# Reading a Designed Interface: A Minibinder on Aspartate/Glutamate Racemase

The surface covered here belongs to aspartate/glutamate racemase, an enzyme that interconverts mirror-image forms of an amino acid. It combines a greasy helix, the exposed edge of a strand, and scattered charged residues. The binder is a 78-residue minibinder: two helices followed by a short strand and a loop tail.

Target sequence: MLALLHTSMVHVPVFNALRDENHPGLELRHLVYEELLGRARGLGPAGAAEATRTVISEITAEGATAVLCTCSTIGAVAEAAGAELGVPVLRVDRPMAAAAVAYGSRITVLAALEATLRPTSDLLHEEAAAAGREVSLRPVLVPDAWRRFEKGDLEGYAWAVAEAIEEVEDADVIVLAQASMTPGAQLVPSKIPVLSSPRLGLEAAAKLV

Starting binder sequence: MSEEKKAEIRALTAELMIRIAQFMAFAREIKRNGLNDKKHLEKLYKMRQEIYDSLIELFRKSGDSIVFKSSDDFDFFF

A model of the two together, with the target as the first chain:
């Protein structure tokens, strides 16, 4: 079975719906560990490392054959834990990053949470190096978006993301650094391709089990 | 999967997202305004339990499982 490591309950129904639509018969086990995001925001991603390693070890012992980490902020920490434990662990945004590098060299990275910008930028540079390509990254923090999310104003959050997408210029592709931003891409047409992590990430993780 | 089943899943998903958003909003209001008395926390935990019940029902239809690894300590919710 595939385990999903979440730092928010908001991802649970989203990934179940994607599984039901695109991967019928894929058994999922959701693990919601909200404290990991708080540790990563307060102490940096390394501050979540021990707890992340522990939970991946536990869910693997319970029968998970692969883990998909749906939190961009701790994605590198989760993959490092997998490598140490000898367990297949994929961060949800890696397939998106690979696709972005394949689209073109000028990549705008939109994030609602500042803590996600550096991990996402590092991932894009890693995928560019692996592909033998040079990229130019423009990290952009979407104004007021995280405040709306934290208040449960999901519609206002999606519109803030959509507005930021419309404002992007001089880019070959737009990357949404956080899975929660995906609905914003559906609100407006964009001539610049917009990539998000959930569909591509689940597709790649399904091949690991 | 039938179109009726797909529509049912989408409706359940949308309802769950609304309930989760309301839970998040109330939790943030409690933290921001220092409203961590027994009455506010009991309401917060009731909202969480209603979300858990809805997820259990959804999973009963799909055969999936869910584990919450969260402290009941309010400070770790946010």
């Amino acid at each position: 079975m595939l385990a999903l490591l979440h730092t928010s309950m908001v991802h649970v129904p989203v990934f179940n719906a994607l599984r039901d639509e695109n991967h019928p018969g894929l058994e999922l086990r959701h693990l919601v560990y909200e404290e990991l995001l708080g540790r990563a925001r307060g102490l940096g991603p390394a501050g979540a490392a021990e707890a992340t390693r522990t939970v991946i070890s536990e869910i693997t012992a319970e029968g998970a054959t692969a883990v998909l980490c749906t939190c961009s902020t701790i994605g590198a920490v989760a993959e490092a834990a997998g490598a140490e434990l000898g367990v297949p662990v994929l961060r949800v945004d890696r397939p998106m990053a690979a696709a972005a590098v394949a689209y073109g060299s000028r990549i705008t990275v939109l994030a609602a949470l500042e803590a996600t910008l550096r991990p996402t930028s590092d991932l894009l540079h890693e995928e560019a190096a692996a592909a033998g390509r040079e990229v130019s990254l423009r990290p952009v923090l979407v104004p007021d978006a995280w405040r709306r999310f934290e208040k449960g104003d999901l519609e206002g959050y999606a519109w803030a993301v959509a507005e930021a997408i419309e404002e992007v210029e001089d880019a070959d592709v737009i990357v949404l650094a956080q899975a929660s931003m995906t609905p914003g891409a559906q609100l407006v047409p964009s001539k610049i391709p917009v990539l998000s992590s959930p569909r591509l990430g689940l597709e790649a993780a399904a091949k690991l089990v | 999967m039938s179109e009726e089943k797909k529509a049912e899943i989408r409706a359940l998903t949308a309802e769950l997202m609304i309930r989760i958003a309301q839970f998040m909003a109330f939790a943030r209001e409690i933290k921001r305004n220092g409203l961590n008395d027994k009455k506010h926390l009991e309401k917060l935990y009731k909202m969480r339990q209603e979300i858990y019940d809805s997820l259990i029902e959804l999973f009963r239809k799909s055969g999936d499982s869910i584990v919450f690894k969260s402290s009941d300590d309010f400070d770790f919710f946010f």

Every structure and every effect on binding below is computed, not measured.

In the starting model, binder helix 1 lays T13, M17, I20 and F23 against the target's M9, V10 and P13, while M24 and R28 reach F149, E150 and K151. From helix 2, I51 meets M9 and F59 meets V12, N16 and H30. Binder strand residues 65 to 69 pair through their backbones with target strand residues 28 to 32. D64 bonds with N16 and R19, and F76 rests on E35.

Each mutant is built on the running best, which changes only when a mutant is predicted to improve on it. For each substitution, try to guess the result before reading on.

## 1. T13V

Once the T13V mutant is considered, binding to the target is expected to decrease sharply relative to the running best. T13, on helix 1, packs against the target's P13. Valine is similar in size but replaces a hydroxyl with a methyl group. The mutant has no reliable modelled placement, and a nonpolar contact with proline does not explain so large a loss. The starting design stays.

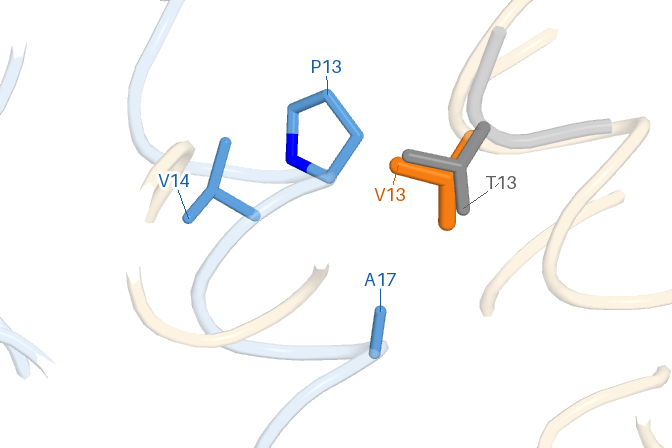
T13V laid onto the earlier design's pose, with the old side chain gray, the new one orange, and the target's P13, V14 and A17 blue. Only one of the repeated predictions is pictured each time, with dashes for its possible hydrogen bonds; the description keeps to bonds found in a majority of the models.

## 2. I9W and M24V

The I9W, M24V mutant is predicted to bind much less strongly. Both residues sit on helix 1. I9 has no steady partner on the target, whereas M24 packs against F149. Valine is shorter than methionine, so it may cover less of that aromatic ring. This is only an inference: the new contacts cannot be read with confidence, and the pair does not show which substitution does the damage. Neither is kept.

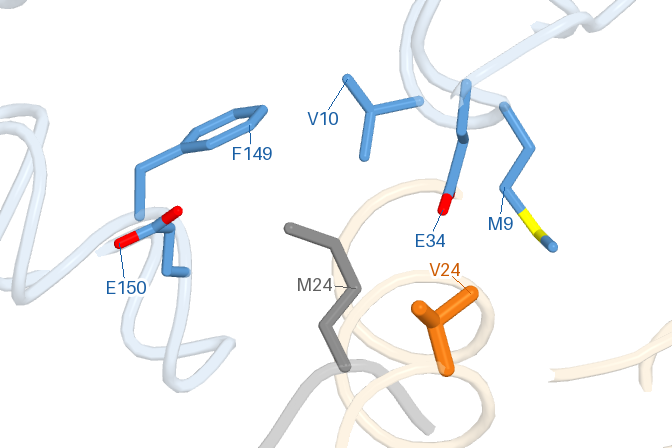
M24V in close-up, with the target's M9, V10, E34, F149 and E150.

## 3. S65N and F76M

Entry note: the S65N, F76M mutant is predicted to bind the target less tightly than the running best. S65 opens the binder strand, pairing by backbone with L28 and H30 and hydrogen-bonding to R29. F76, in the tail loop, packs on E35. Asparagine is larger than serine and may crowd the start of the strand, but the modelled pose is too uncertain to test this, and F76M could equally be responsible. The running best is unchanged.

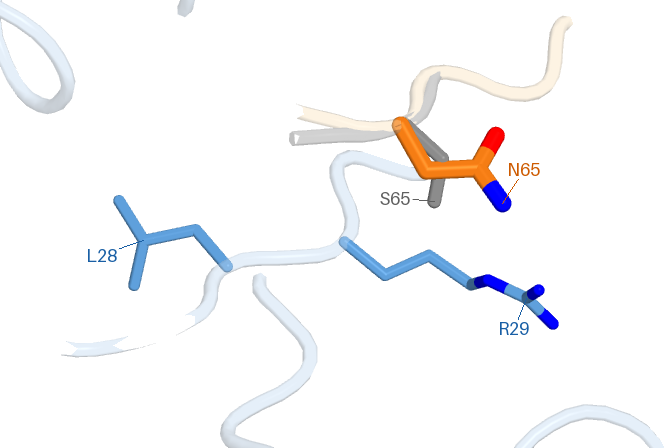
S65N in close-up, with the target's L28 and R29.

## 4. L16V and F77P

It is the L16V, F77P mutant whose binding is assessed here, and that binding is predicted to be weaker than that of the running best. L16, on helix 1, only grazes the target's P13; F77, in the tail, has a similarly marginal touch on E34. With so little contact to lose and no dependable pose for the mutant, the contacts do not explain the result. Both substitutions are dropped.

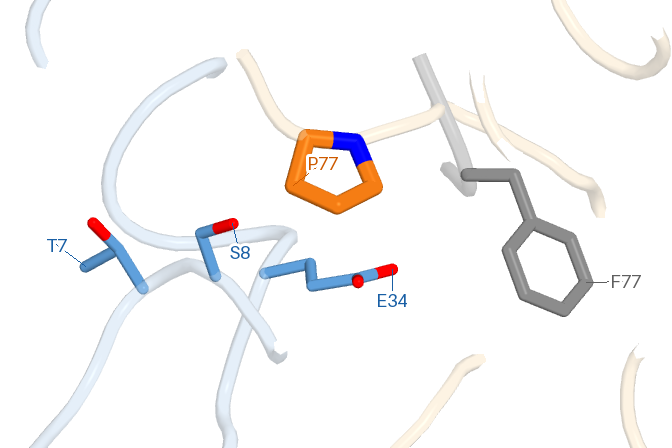
F77P laid onto the earlier design's pose, with the target's T7, S8 and E34.

## 5. V67F

The V67F change seems to hurt, according to the prediction. V67 lies mid-strand, where its backbone pairs with H30 and V32 and its side chain packs on L31. Phenylalanine remains nonpolar but brings a bulky, rigid ring, which may be hard to fit at this point. The model does not place the mutant securely enough to show what happens to the pairing. Valine stays.

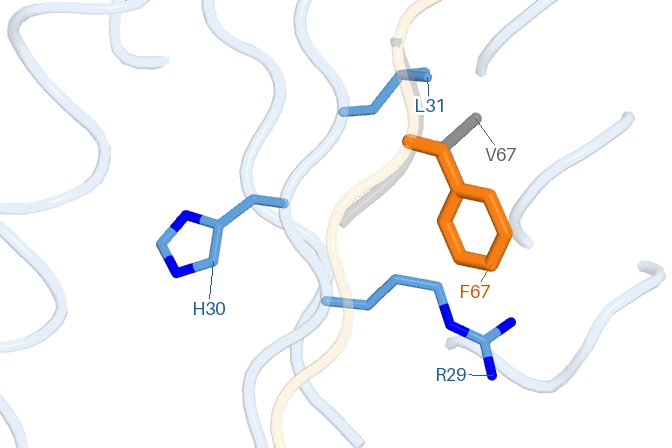
V67F in close-up, with the target's R29, H30 and L31.

## 6. D64E and I66L

Once the D64E, I66L mutant is considered, binding is expected to fall far below that of the running best. D64 sits just before the strand, where its side chain hydrogen-bonds to N16 and to the backbone of L28 and forms a salt bridge with R19. I66 packs on V12 and H30. Glutamate keeps the negative charge but is longer, which may disturb that compact set of bonds. No trustworthy pose emerges, and the two effects cannot be separated. Neither substitution goes forward.

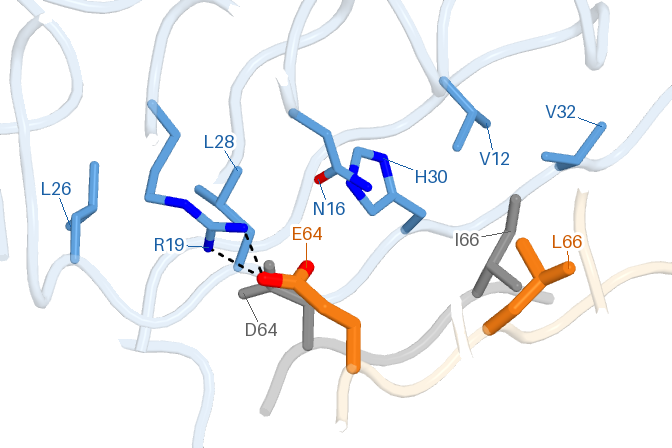
D64E and I66L in close-up, with the target's V12, N16, R19, L26, L28, H30 and V32.

## 7. D64G and F76Y

The D64G, F76Y mutant is predicted to bind much less strongly. Glycine has no side chain, so the charge that pairs with R19 disappears along with the side-chain hydrogen bonds to N16 and L28. That loss is a plausible reason for the drop. At position 76, tyrosine adds a hydroxyl to the ring that rests on E35, and its share of the effect is unknown. With the mutant's pose unresolved, the running best stands.

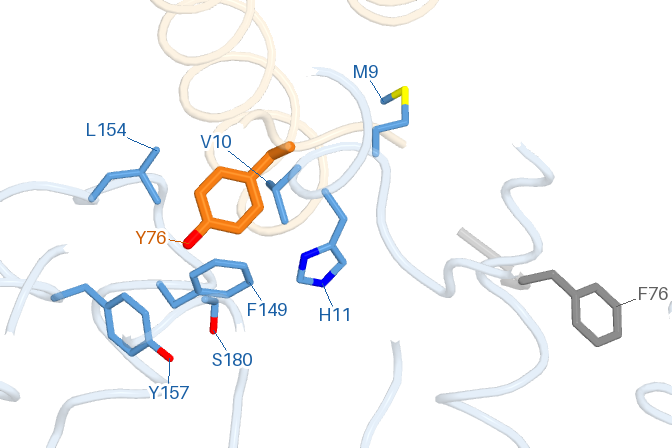
F76Y laid onto the earlier design's pose, with the target's M9, V10, H11, F149, L154, Y157 and S180.

## 8. R28F and F68I

Entry note: the R28F, F68I mutant is predicted to bind the target far more tightly than the running best. R28, near the end of helix 1, packs on E150 and K151 and forms a salt bridge with E150. F28 keeps the packing but gives up the salt bridge. In the strand, F68 packs on M9 and V32, while I68 makes only slight contact with them. Elsewhere, L55 gains packing on V12. Removing a positive charge beside K151 may help, but these contacts do not account for the size of the gain, nor do they divide the credit. Both substitutions are carried forward.

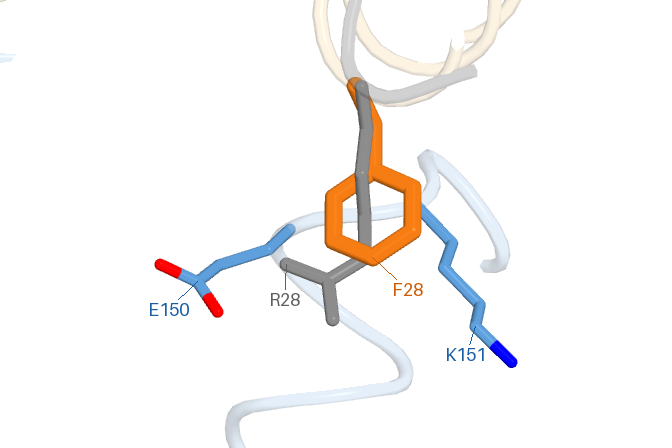
R28F in close-up, with the target's E150 and K151.

## 9. D73E

It is the D73E mutant whose binding is assessed here, and that binding is predicted to be weaker than that of the running best. D73, in the tail loop, has no steady contact with the target. Glutamate carries the same charge on a longer side chain, and the model places it near the target's E35. Repulsion between the two negative charges is a reasonable explanation. Aspartate stays.

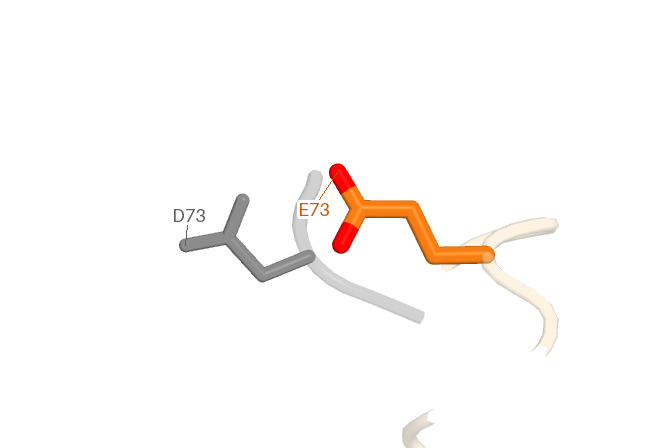
D73E with the old binder laid onto the new pose; no target residue is close enough to be drawn.

## 10. I66T

The I66T change seems to hurt badly, again as a prediction. I66 packs on V12 and H30 from the binder strand. Threonine is smaller and more polar, so it probably offers less nonpolar surface to V12. The mutant's pose is not reliable enough to confirm this, but here the substitution stands alone, so the predicted loss belongs to position 66. Isoleucine stays.

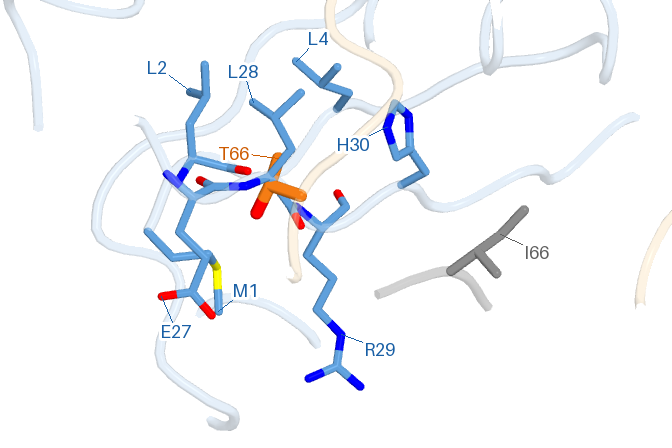
I66T laid onto the earlier design's pose, with the target's M1, L2, L4, E27, L28, R29 and H30.

## 11. V67E and S70P

Once the V67E, S70P mutant is considered, binding is expected to increase relative to the running best. E67 keeps the strand's backbone pairing with H30 and V32 and the packing on L31, and adds a salt bridge with R29. That opposite-charge pairing may outweigh E67's closeness to the target's E62, which is also negative. S70 has no steady contact, and P70 only grazes E34.

The whole pose shifts: F28 now reaches F149, R48 pairs with E34 and Y52 packs on M9, while M1 and I9 lose D20 and L16 loses P13. The gain therefore cannot be pinned on one substitution. Both are carried forward.

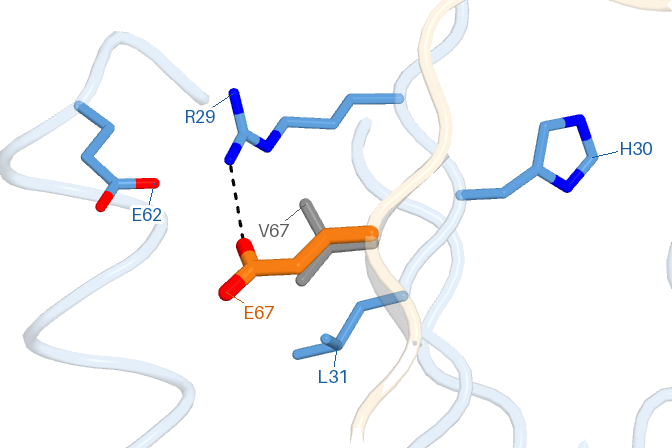
V67E in close-up, with the target's R29, H30, L31 and E62.

## 12. F76I

The F76I mutant is predicted to bind more strongly than the running best. Before the change, F76 packs on E35 and G38; I76, smaller and without a ring, packs on E34 instead. E67 gains a hydrogen bond to Y33 and packs on it, but loses its packing on L31. K69 also loses L31, along with a salt bridge to the target's E58. The contacts show a trade, not a clear cause. F76I is carried forward.

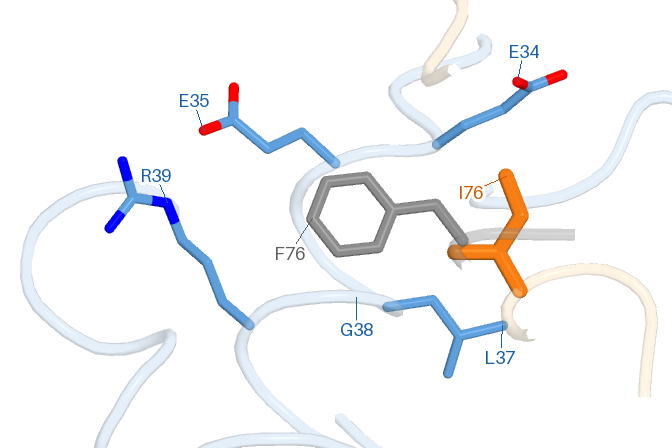
F76I in close-up, with the target's E34, E35, L37, G38 and R39.

## 13. I51Q and F59Y

Entry note: the I51Q, F59Y mutant is predicted to bind the target less tightly than the running best. Both positions are on helix 2. I51 packs on M9, but Q51 finds no steady partner, perhaps because a polar side chain suits that greasy neighbor poorly. F59 packs on V12, N16 and H30, whereas Y59 touches M9, V12 and P13. The pose shifts too: K6 gains a salt bridge with D20, while M17 loses P13 and V14. The substitutions cannot be judged separately, and neither is kept.

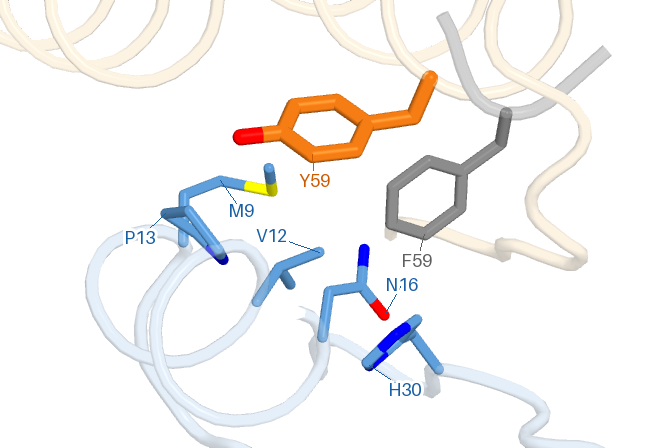
F59Y in close-up, with the target's M9, V12, P13, N16 and H30.

## 14. P70L

It is the P70L mutant whose binding is assessed here, and that binding is predicted to be on par with that of the running best. Both P70 and L70 barely reach E34, so a near-neutral result is unsurprising. Small exchanges occur elsewhere: R48 gains M9 and L55 gains V12, while F23 loses M9 and I68 loses V32. Proline stays.

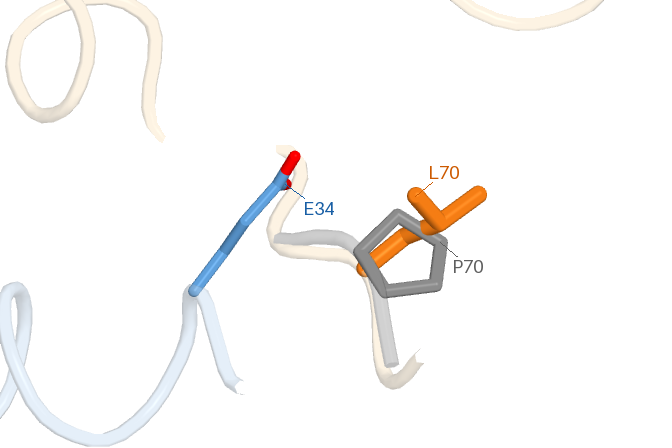
P70L in close-up, with the target's E34.

## 15. F59I

The F59I change seems to help, by prediction. I59 packs on the same three target residues as F59: V12, N16 and H30. The difference appears next door, where L55 gains packing on M9, V12 and P13. The smaller side chain may let helix 2 settle closer, though that is an inference. In exchange, D64 loses its hydrogen bond to N16 and S65 its packing on R29. F59I is carried forward.

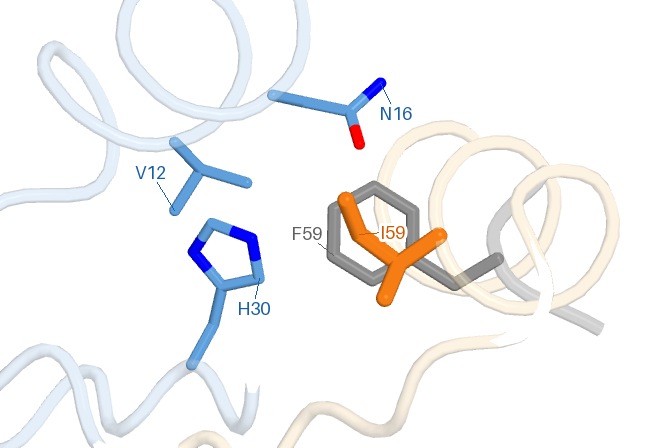
F59I in close-up, with the target's V12, N16 and H30.

## What this target wants from a binder

The overall best is the F59I mutant, which also carries R28F, F68I, V67E, S70P and F76I. It is predicted to bind far more strongly than the starting design.

Final binder sequence: MSEEKKAEIRALTAELMIRIAQFMAFAFEIKRNGLNDKKHLEKLYKMRQEIYDSLIELIRKSGDSIEIKPSDDFDIFF

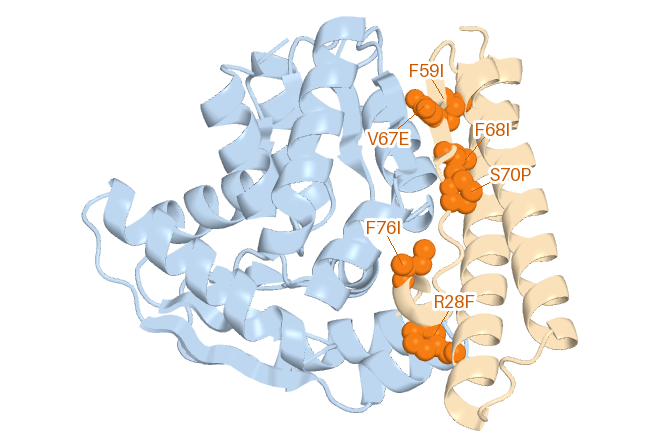
The whole final complex, with the target pale blue, the binder pale orange, and the side chains that differ from the start shown as orange spheres.

The predictions favor a nonpolar core around the target's M9, V12 and P13, supplied by M17, I20, I51, L55 and I59. At position 59, isoleucine is favored over phenylalanine; tyrosine was tried only alongside I51Q. Position 66 calls for isoleucine against V12 and H30: threonine alone is predicted to be costly, and leucine fares badly in company with D64E. T13 is best left alone, though the contacts do not say why.

Charge matters at the strand. D64 faces R19, and both mutants that alter it are predicted to be much weaker, each with a second substitution present. Glutamate at 67 pairs with R29 and is favored in combination with S70P, while phenylalanine there is not. Position 70 itself is predicted to tolerate proline or leucine equally.

Near F149 and E150, phenylalanine at 28 appears in the favored designs, but it arrived with F68I. In the tail, isoleucine at 76 is preferred to phenylalanine. The predictions advise against pushing a longer acid from position 73 toward E35, since this edge of the target is already negative.